A binder for this site has to suit a chemically mixed surface, where greasy side chains lie among charged ones and beside the polar backbone of a strand. Any polar group it covers gives up water and needs a partner in return. The target is an RNA-binding S4 domain-containing protein from Mesoaciditogaceae, and the binder is a nanobody.

Target sequence: MRLDKFLKISGIIRRRTVSQEVIELGGVTKDGRTLKPSYEVKVGDLLTVRMKNETVQIKITAIPLGNVRGSYFEIVSQKANGGELD

Starting nanobody: QVQLVESGGGLVQPGGSLRLSCAASGFDIQLYYMGWYRQAPGKQRELVARFATAGEPKYADSVKGRFTISGDNAKNTVYLQMNSLKPEDTAVYYCNARDRFPFFGEKPDNYWGQGTQVTVSS

This is the structural model for those sequences.
């Protein structure tokens, strides 16, 4: 499954066009390398996702079959992006 | 369909304990700031405790050391453990879920439960 579709289906970034834009701006990395929207997500991937207010690290626990919502990731760490996360 | 269902409220003596639960459906609690608010008669609703998965909890000063917020992601449920209860803790307690990752200036999702009454009385 494409990374941009995965982020939409998992609910992390609810709109696919926003997901594509975040990824194209370098907002998602694996092992320090920027991923493309077309990156094929795999179970066990440890991805770093930079959001507006925080950067989170997610572990992929399952790949969706089609557009079925469910549990596909675990947030394993977070860090504030120079703003407050009170 | 989003739903937050609180439970665990009741009548308790001063110094007692209660454990509130908030079961969430229709969304993943990992993607939200999850919190407990309370409102006593004639007063404004106030923050009691808030947390997000992998983040540090935040507490109102009046409950620090007595109340603990926690989550169980597998059950999609948030808890409030309330110890050393005082009459001033008497209120309706509300579960809240606020969008953790708002984007493009869209109005963040903000969901409330129905509330559960906590009464601390002699």
């Amino acid at each position: 499954m494409r990374l941009d579709k995965f982020l939409k289906i998992s609910g992390i970034i609810r709109r696919r066009t926003v997901s594509q834009e975040v990824i194209e701006l370098g907002g998602v990395t694996k092992d320090g390398r920027t991923l493309k929207p077309s990156y094929e997500v795999k179970v066990g991937d440890l991805l770093t996702v930079r959001m507006k207010n925080e950067t989170v690290q997610i572990k992929i626990t399952a790949i969706p079959l089609g557009n079925v919502r469910g549990s596909y990731f675990e947030i394993v760490s977070q860090k504030a992006n120079g703003g407050e996360l009170d | 369909q989003v739903q937050l269902v609180e439970s665990g409220g009741g009548l308790v003596q001063p110094g007692g304990s209660l454990r509130l639960s908030c079961a969430a459906s229709g969304f993943d609690i990992q993607l939200y700031y999850m919190g407990w608010y309370r409102q006593a008669p004639g007063k404004q609703r106030e923050l009691v405790a808030r947390f997000a998965t992998a983040g540090e909890p935040k507490y109102a000063d009046s409950v620090k050391g007595r109340f603990t917020i926690s989550g169980d992601n597998a059950k999609n449920t948030v808890y409030l453990q309330m110890n050393s209860l005082k009459p001033e803790d008497t209120a309706v307690y509300y579960c809240n879920a606020r969008d953790r990752f708002p984007f493009f200036g869209e109005k963040p999702d903000n969901y409330w439960g129905q509330g559960t009454q906590v009464t601390v009385s002699s």

All structures here are computed models, and the binding outcomes are predictions drawn from them, not measurements. Residues are numbered sequentially along each chain, without an antibody numbering scheme. Every substitution is in the nanobody, and each candidate is built on, and compared with, the best design so far.

What do Arg100Glu and Glu106Leu do together in CDR3, where Arg100 forms a salt bridge with the target's Glu54 and Glu106 forms one with its Arg15?

Prediction: The candidate ranks far lower, with no reliable pose. Placing an acid opposite Glu54 probably turns attraction into repulsion, though the loss of the Arg15 pairing may contribute.

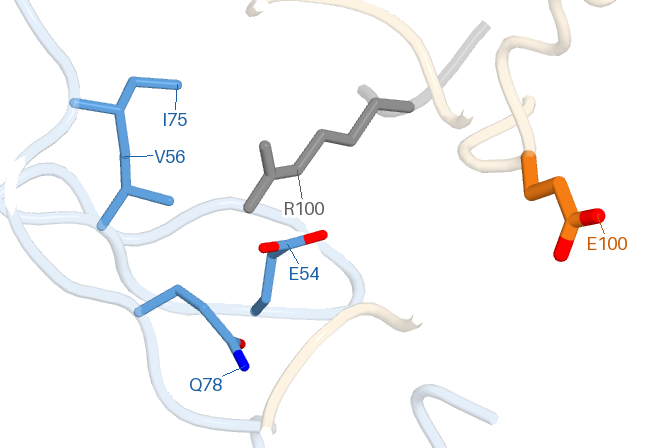
Arg100Glu laid onto the earlier pose near target Glu54, with the old side chain gray, the new one orange and target residues blue. In every panel, a dashed line is a polar contact in that particular model; the text follows the consensus of the predictions, so the two can differ.

How about Lys58His with Glu106Phe? Lys58, in CDR2, has no lasting target contact, while Glu106 rests against and pairs with the target's Arg15.

Prediction: The ranking is essentially unchanged, and neither substitution is kept. His58 stays clear, Phe106 lies against Arg15, and the binder's Arg50 gains a salt bridge to the target's Asp86. The charge at 106 seems replaceable, perhaps because an aromatic ring also suits arginine.

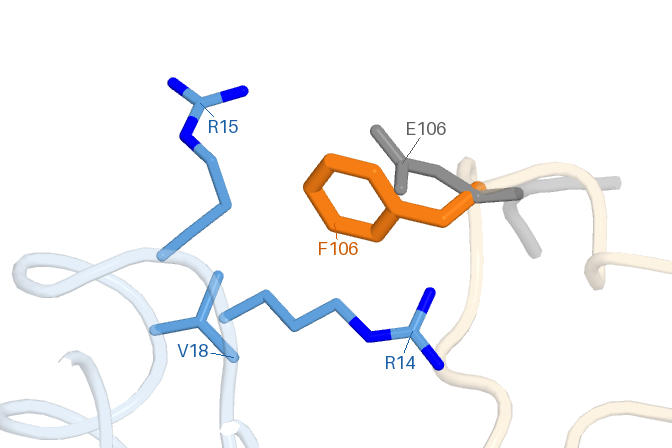
Glu106Phe beside target Arg14, Arg15 and Val18.

What follows from Ala54Val, at a CDR2 residue that sits against the target's Ser77?

Prediction: A much weaker binder is expected, and the model finds no convincing complex. Valine branches right beside the backbone, which may be awkward so close to the target's strand.

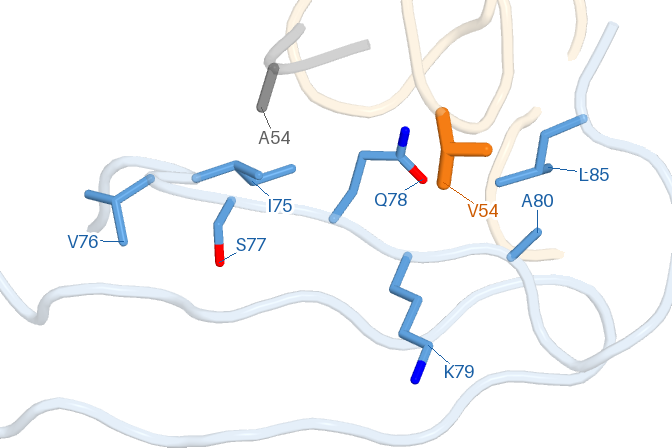
Ala54Val laid onto the earlier pose along target Ile75 to Gln78.

And Ile29Phe with Ala54Leu? Ile29, in CDR1, makes no consistent target contact, and Ala54 meets the target's Ser77.

Prediction: This pair ranks lower. Phe29 stays off the target, while Leu54 spreads across its Ile75, Val76 and Ser77, so broader contact does not guarantee improvement. Taken with valine, this suggests that 54 prefers a small residue, although Phe29 could share the blame.

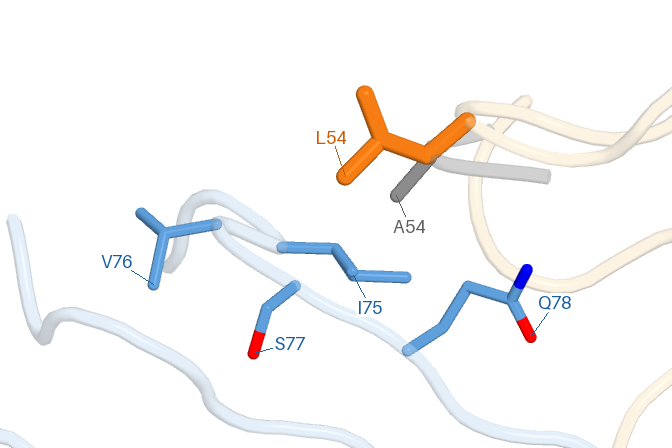
Ala54Leu with target Ile75, Val76, Ser77 and Gln78.

How does Gln30Phe fare, given that this CDR1 glutamine lies against the target's Phe73 and Ile75 and hydrogen-bonds to their backbone?

Prediction: It ranks far lower and yields no dependable pose. A phenyl ring cannot replace the amide's hydrogen bonds, which likely leaves the strand's backbone without a partner.

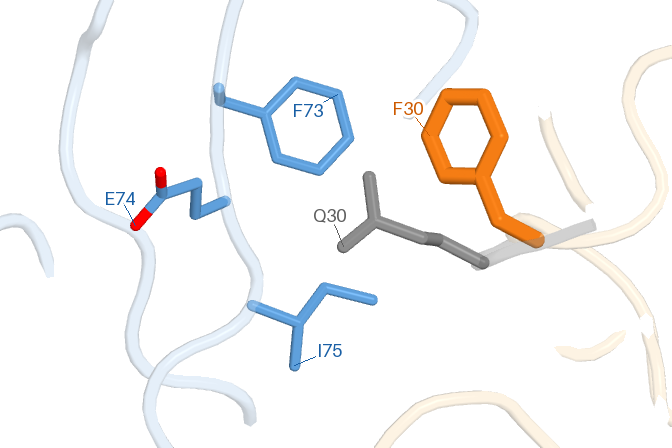
Gln30Phe beside target Phe73, Glu74 and Ile75.

What comes of Gly55Thr in CDR2 with Pro102Leu in CDR3, where the old residues only graze the target's Gln78 and Lys52, respectively?

Prediction: The candidate ranks about level and is set aside. Thr55 settles against Gln78, and Leu102, which has the backbone NH that proline lacks, forms a backbone hydrogen bond with Lys52. Nearby, the binder's Phe101 and Phe103 trade some contacts for others, so gains and losses may cancel.

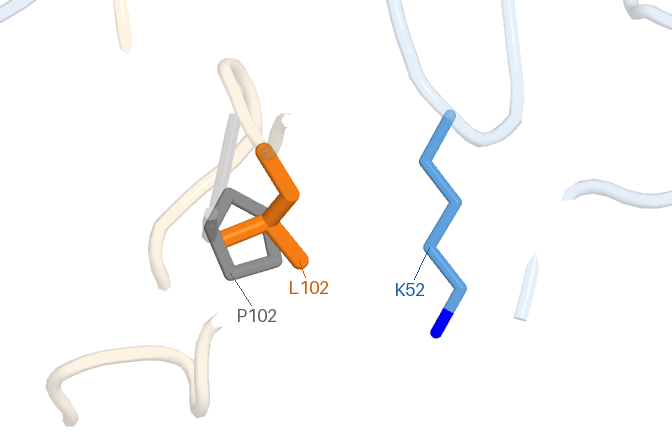
Pro102Leu next to target Lys52.

What about Thr53Val with Phe101Trp? Thr53, in CDR2, brushes the target's Ile75 and Gln78, while Phe101, in CDR3, sits against its Met51, Glu54, Val56 and Ile75.

Prediction: The candidate is expected to be a stronger binder, and both substitutions carry forward. Val53 only skims Ile75. Trp101 exchanges Ile75 for Ile12, keeps the other neighbors and hydrogen-bonds to Glu54, while the binder's Tyr33 loses its bond to that acid and Arg50 stops resting on the target's Asp86. An indole plausibly suits a greasy patch with a charged rim, but neither substitution is tested alone.

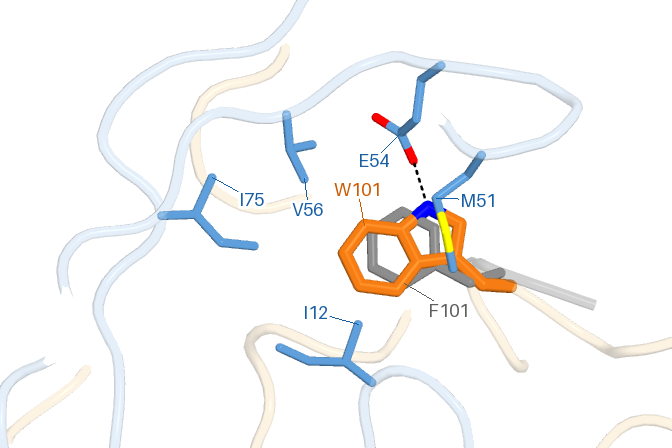
Phe101Trp among target Ile12, Met51, Glu54, Val56 and Ile75.

What happens with Gln30Leu, which replaces the amide bonded to the backbone of the target's Phe73 and Ile75?

Prediction: The ranking falls sharply, and no trustworthy pose emerges. Leucine is close to glutamine in size, so its sharing phenylalanine's fate points to the missing hydrogen bonds more than to bulk.

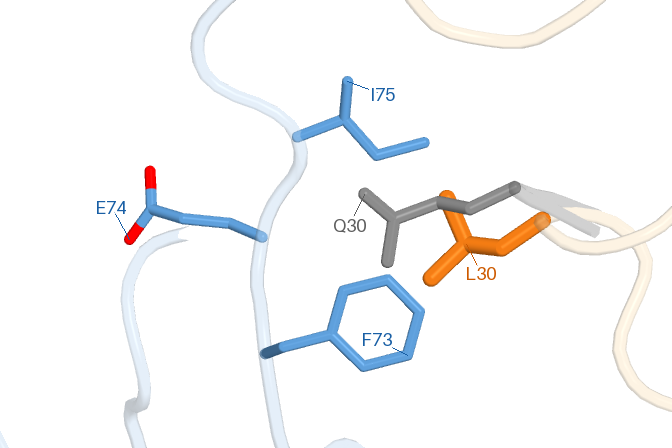
Gln30Leu beside target Phe73, Glu74 and Ile75.

Where do Leu31Asp and Tyr32Leu lead? In CDR1, Leu31 nestles against the target's Gly11, Ile12 and Phe73, and Tyr32 hardly reaches its Arg14.

Prediction: A far weaker binder is expected, with no settled placement on the target. Burying a carboxylate among nonpolar neighbors is the likelier cause, though the effect of Leu32 cannot be separated.

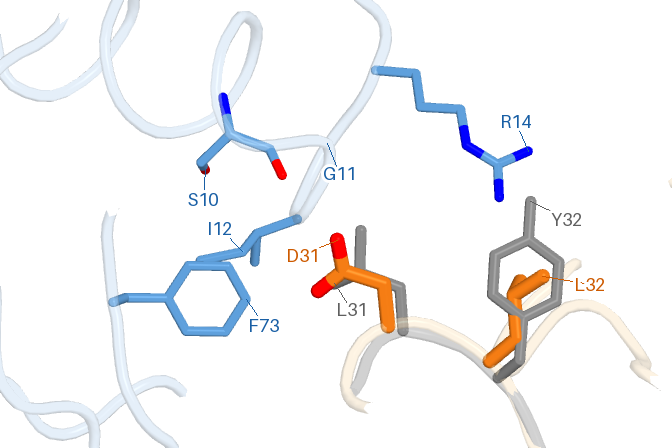
Leu31Asp and Tyr32Leu laid onto the earlier pose near target Gly11, Ile12, Arg14 and Phe73.

What does Gly55Ala do on its own, where glycine only grazes the target's Gln78?

Prediction: It ranks higher and becomes the best design so far. Ala55 rests against Gln78, and the binder's Phe103 picks up the target's Ile13. The methyl may fill a small gap and steady the loop. Threonine also reached Gln78 without a net gain, but it is larger and came with another substitution.

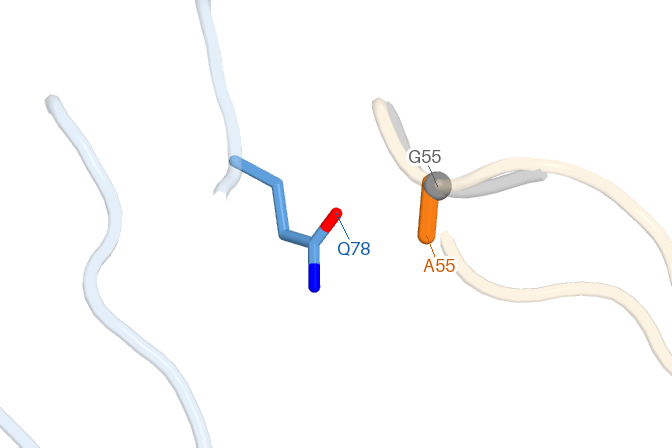
Gly55Ala against target Gln78.

How does the charge reversal Arg50Glu play out, at a CDR2 position that now has no regular target contact?

Prediction: The ranking barely moves, and arginine stays. Glu50 makes no lasting contact either, which probably explains why its charge matters so little.

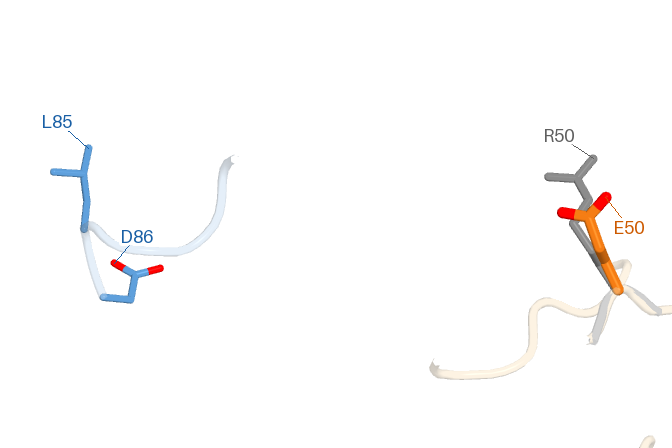
Arg50Glu with target Leu85 and Asp86.

What of Leu31Gly with Phe103Leu? Leu31 covers the target's Gly11, Ile12 and Phe73, and Phe103, in CDR3, meets its Ile13, Val18 and Met51.

Prediction: This candidate is expected to be a weaker binder. Gly31 has no stable contact, and Leu103 lies against the target's Arg15 and Val18. The binder's Ala54 also leaves Ser77 as Val53 meets Ile75. Emptying the space at 31 is a plausible cost, but Leu103 may contribute.

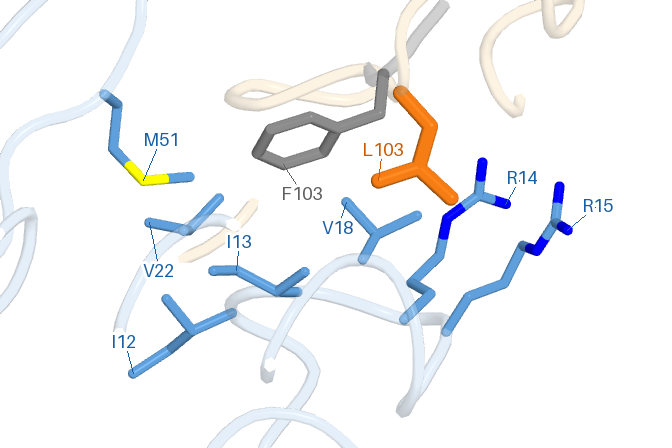
Phe103Leu near target Ile13, Arg15, Val18 and Met51.

What is the effect of Tyr33Thr, now that this CDR1 tyrosine scarcely touches the target's Glu54?

Prediction: The two designs rank about the same, so tyrosine remains. Thr33 has no persistent contact, and with the binder's Arg100 and Trp101 already engaging Glu54, little appears to be lost.

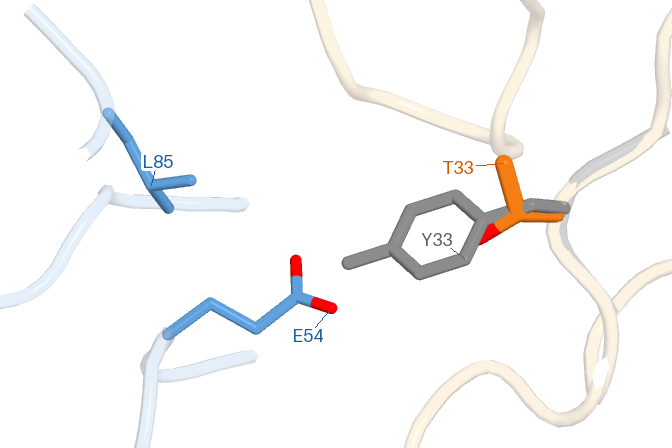
Tyr33Thr with target Glu54 and Leu85.

And Phe103Ile alone, replacing the ring that meets the target's Ile13, Val18 and Met51?

Prediction: A stronger binder is expected, and the substitution is kept. Ile103 sits against Arg15 and Val18, where a compact branched chain may fit the valine and the arginine's hydrocarbon stem better than a ring. Leucine found the same partners, hinting that Gly31 caused that candidate's decline.

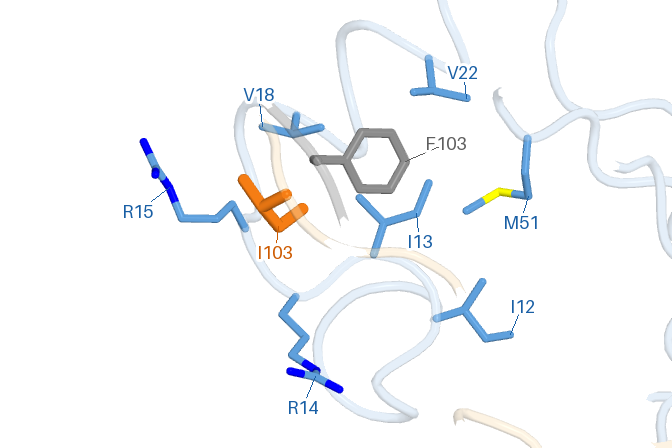
Phe103Ile near target Ile13, Arg15, Val18 and Met51.

How does Leu31Phe fare in the spot lined by the target's Gly11, Ile12 and Phe73?

Prediction: It ranks far lower. Phe31 keeps the same neighbors, but the binder's Gln30 loses its hydrogen bonds to the backbone of Phe73 and Ile75. The larger ring seems to displace that anchor, and new contacts from the binder's Tyr33, Val53 and Ala54 do not compensate.

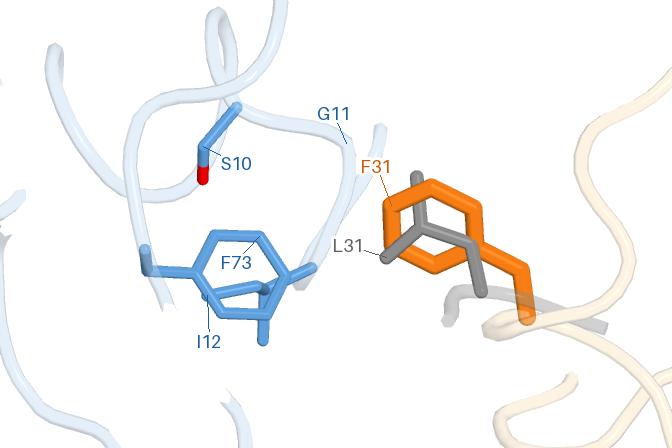
Leu31Phe with target Ser10, Gly11, Ile12 and Phe73.

What results from Asp28Lys with Glu106Asp? Asp28, in CDR1, brushes the target's Ser71 and Phe73, while Glu106 lies along its Arg15 in a salt bridge.

Prediction: The pair ranks lower. Lys28 reaches the target's Gly70, and the shorter Asp106 keeps the salt bridge but loses the packing. The binder's Gln30 also lets go of the target's Ile75, which Val53 and Ala54 now touch. Loosening that anchor may explain the drop, though neither substitution is isolated.

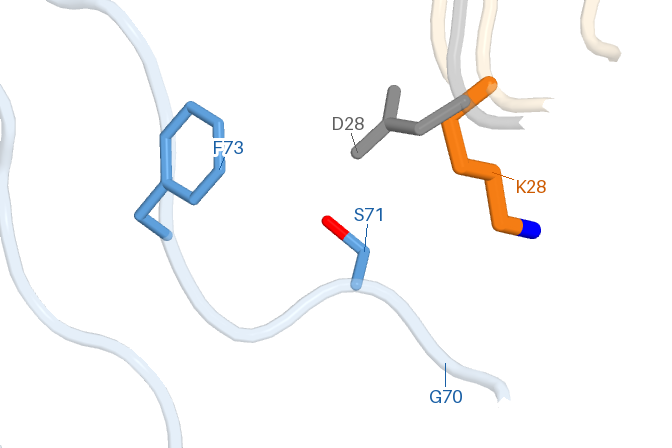
Asp28Lys near target Gly70, Ser71 and Phe73.

What does Asp28Tyr do at that same light contact with the target's Ser71 and Phe73?

Prediction: A much weaker binder is expected, and no pose is credible. Such slight contacts do not explain the result, but aspartate may help shape CDR1, which would also fit the lysine candidate.

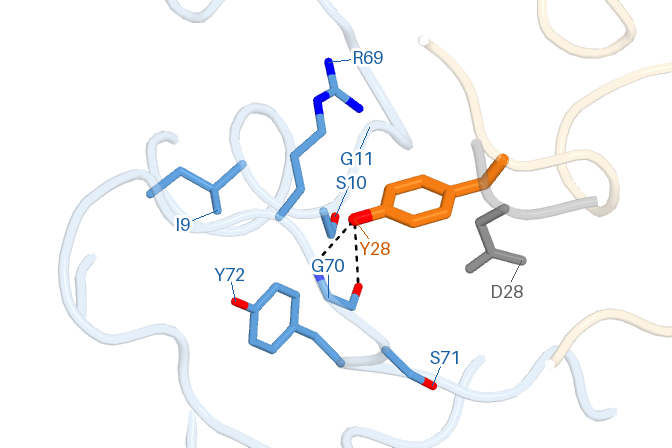
Asp28Tyr near target Ser10, Gly11, Gly70 and Ser71.

The best design overall carries Thr53Val, Gly55Ala, Phe101Trp and Phe103Ile. It ranks far higher than the start, and its interface is modeled with confidence.

Final nanobody: QVQLVESGGGLVQPGGSLRLSCAASGFDIQLYYMGWYRQAPGKQRELVARFAVAAEPKYADSVKGRFTISGDNAKNTVYLQMNSLKPEDTAVYYCNARDRWPIFGEKPDNYWGQGTQVTVSS

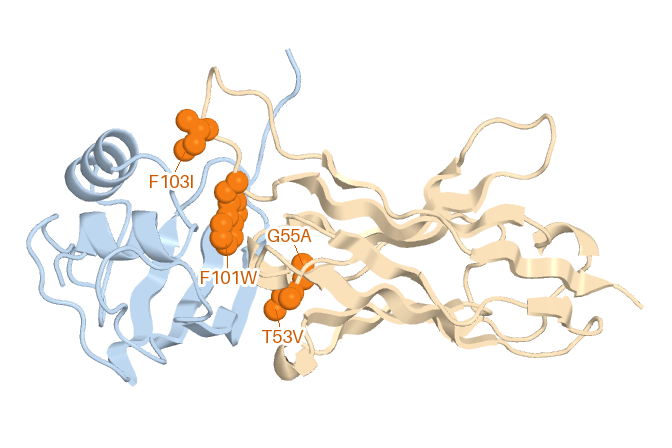
The whole final complex, with the target pale blue, the binder pale orange and side chains that differ from the start as orange spheres.

For this target, the predictions favor a CDR1 with Gln30 hydrogen-bonded to the backbone of the target's Phe73 and Ile75, a medium-sized hydrophobe such as Leu31 beside it, and Asp28 left in place. In CDR2 they favor alanines at 54 and 55, against the target's Ser77 and Gln78. In CDR3 they favor Trp101, introduced alongside Val53, on the greasy patch beside the target's Glu54, and a compact Ile103 against its Arg15 and Val18. Complementary charges surround these, with the binder's Arg100 facing Glu54, Asp99 and Asp109 facing Arg14, and the more replaceable Glu106 facing Arg15.

Binder positions 33, 50 and 58 appear tolerant of the changes tried. The predictions argue against nonpolar residues at 30, a ring at 28 or 31 and valine at 54. Less certainly, because they came in pairs, they also disfavor an acid at 31 or 100, glycine at 31 and leucine at 54.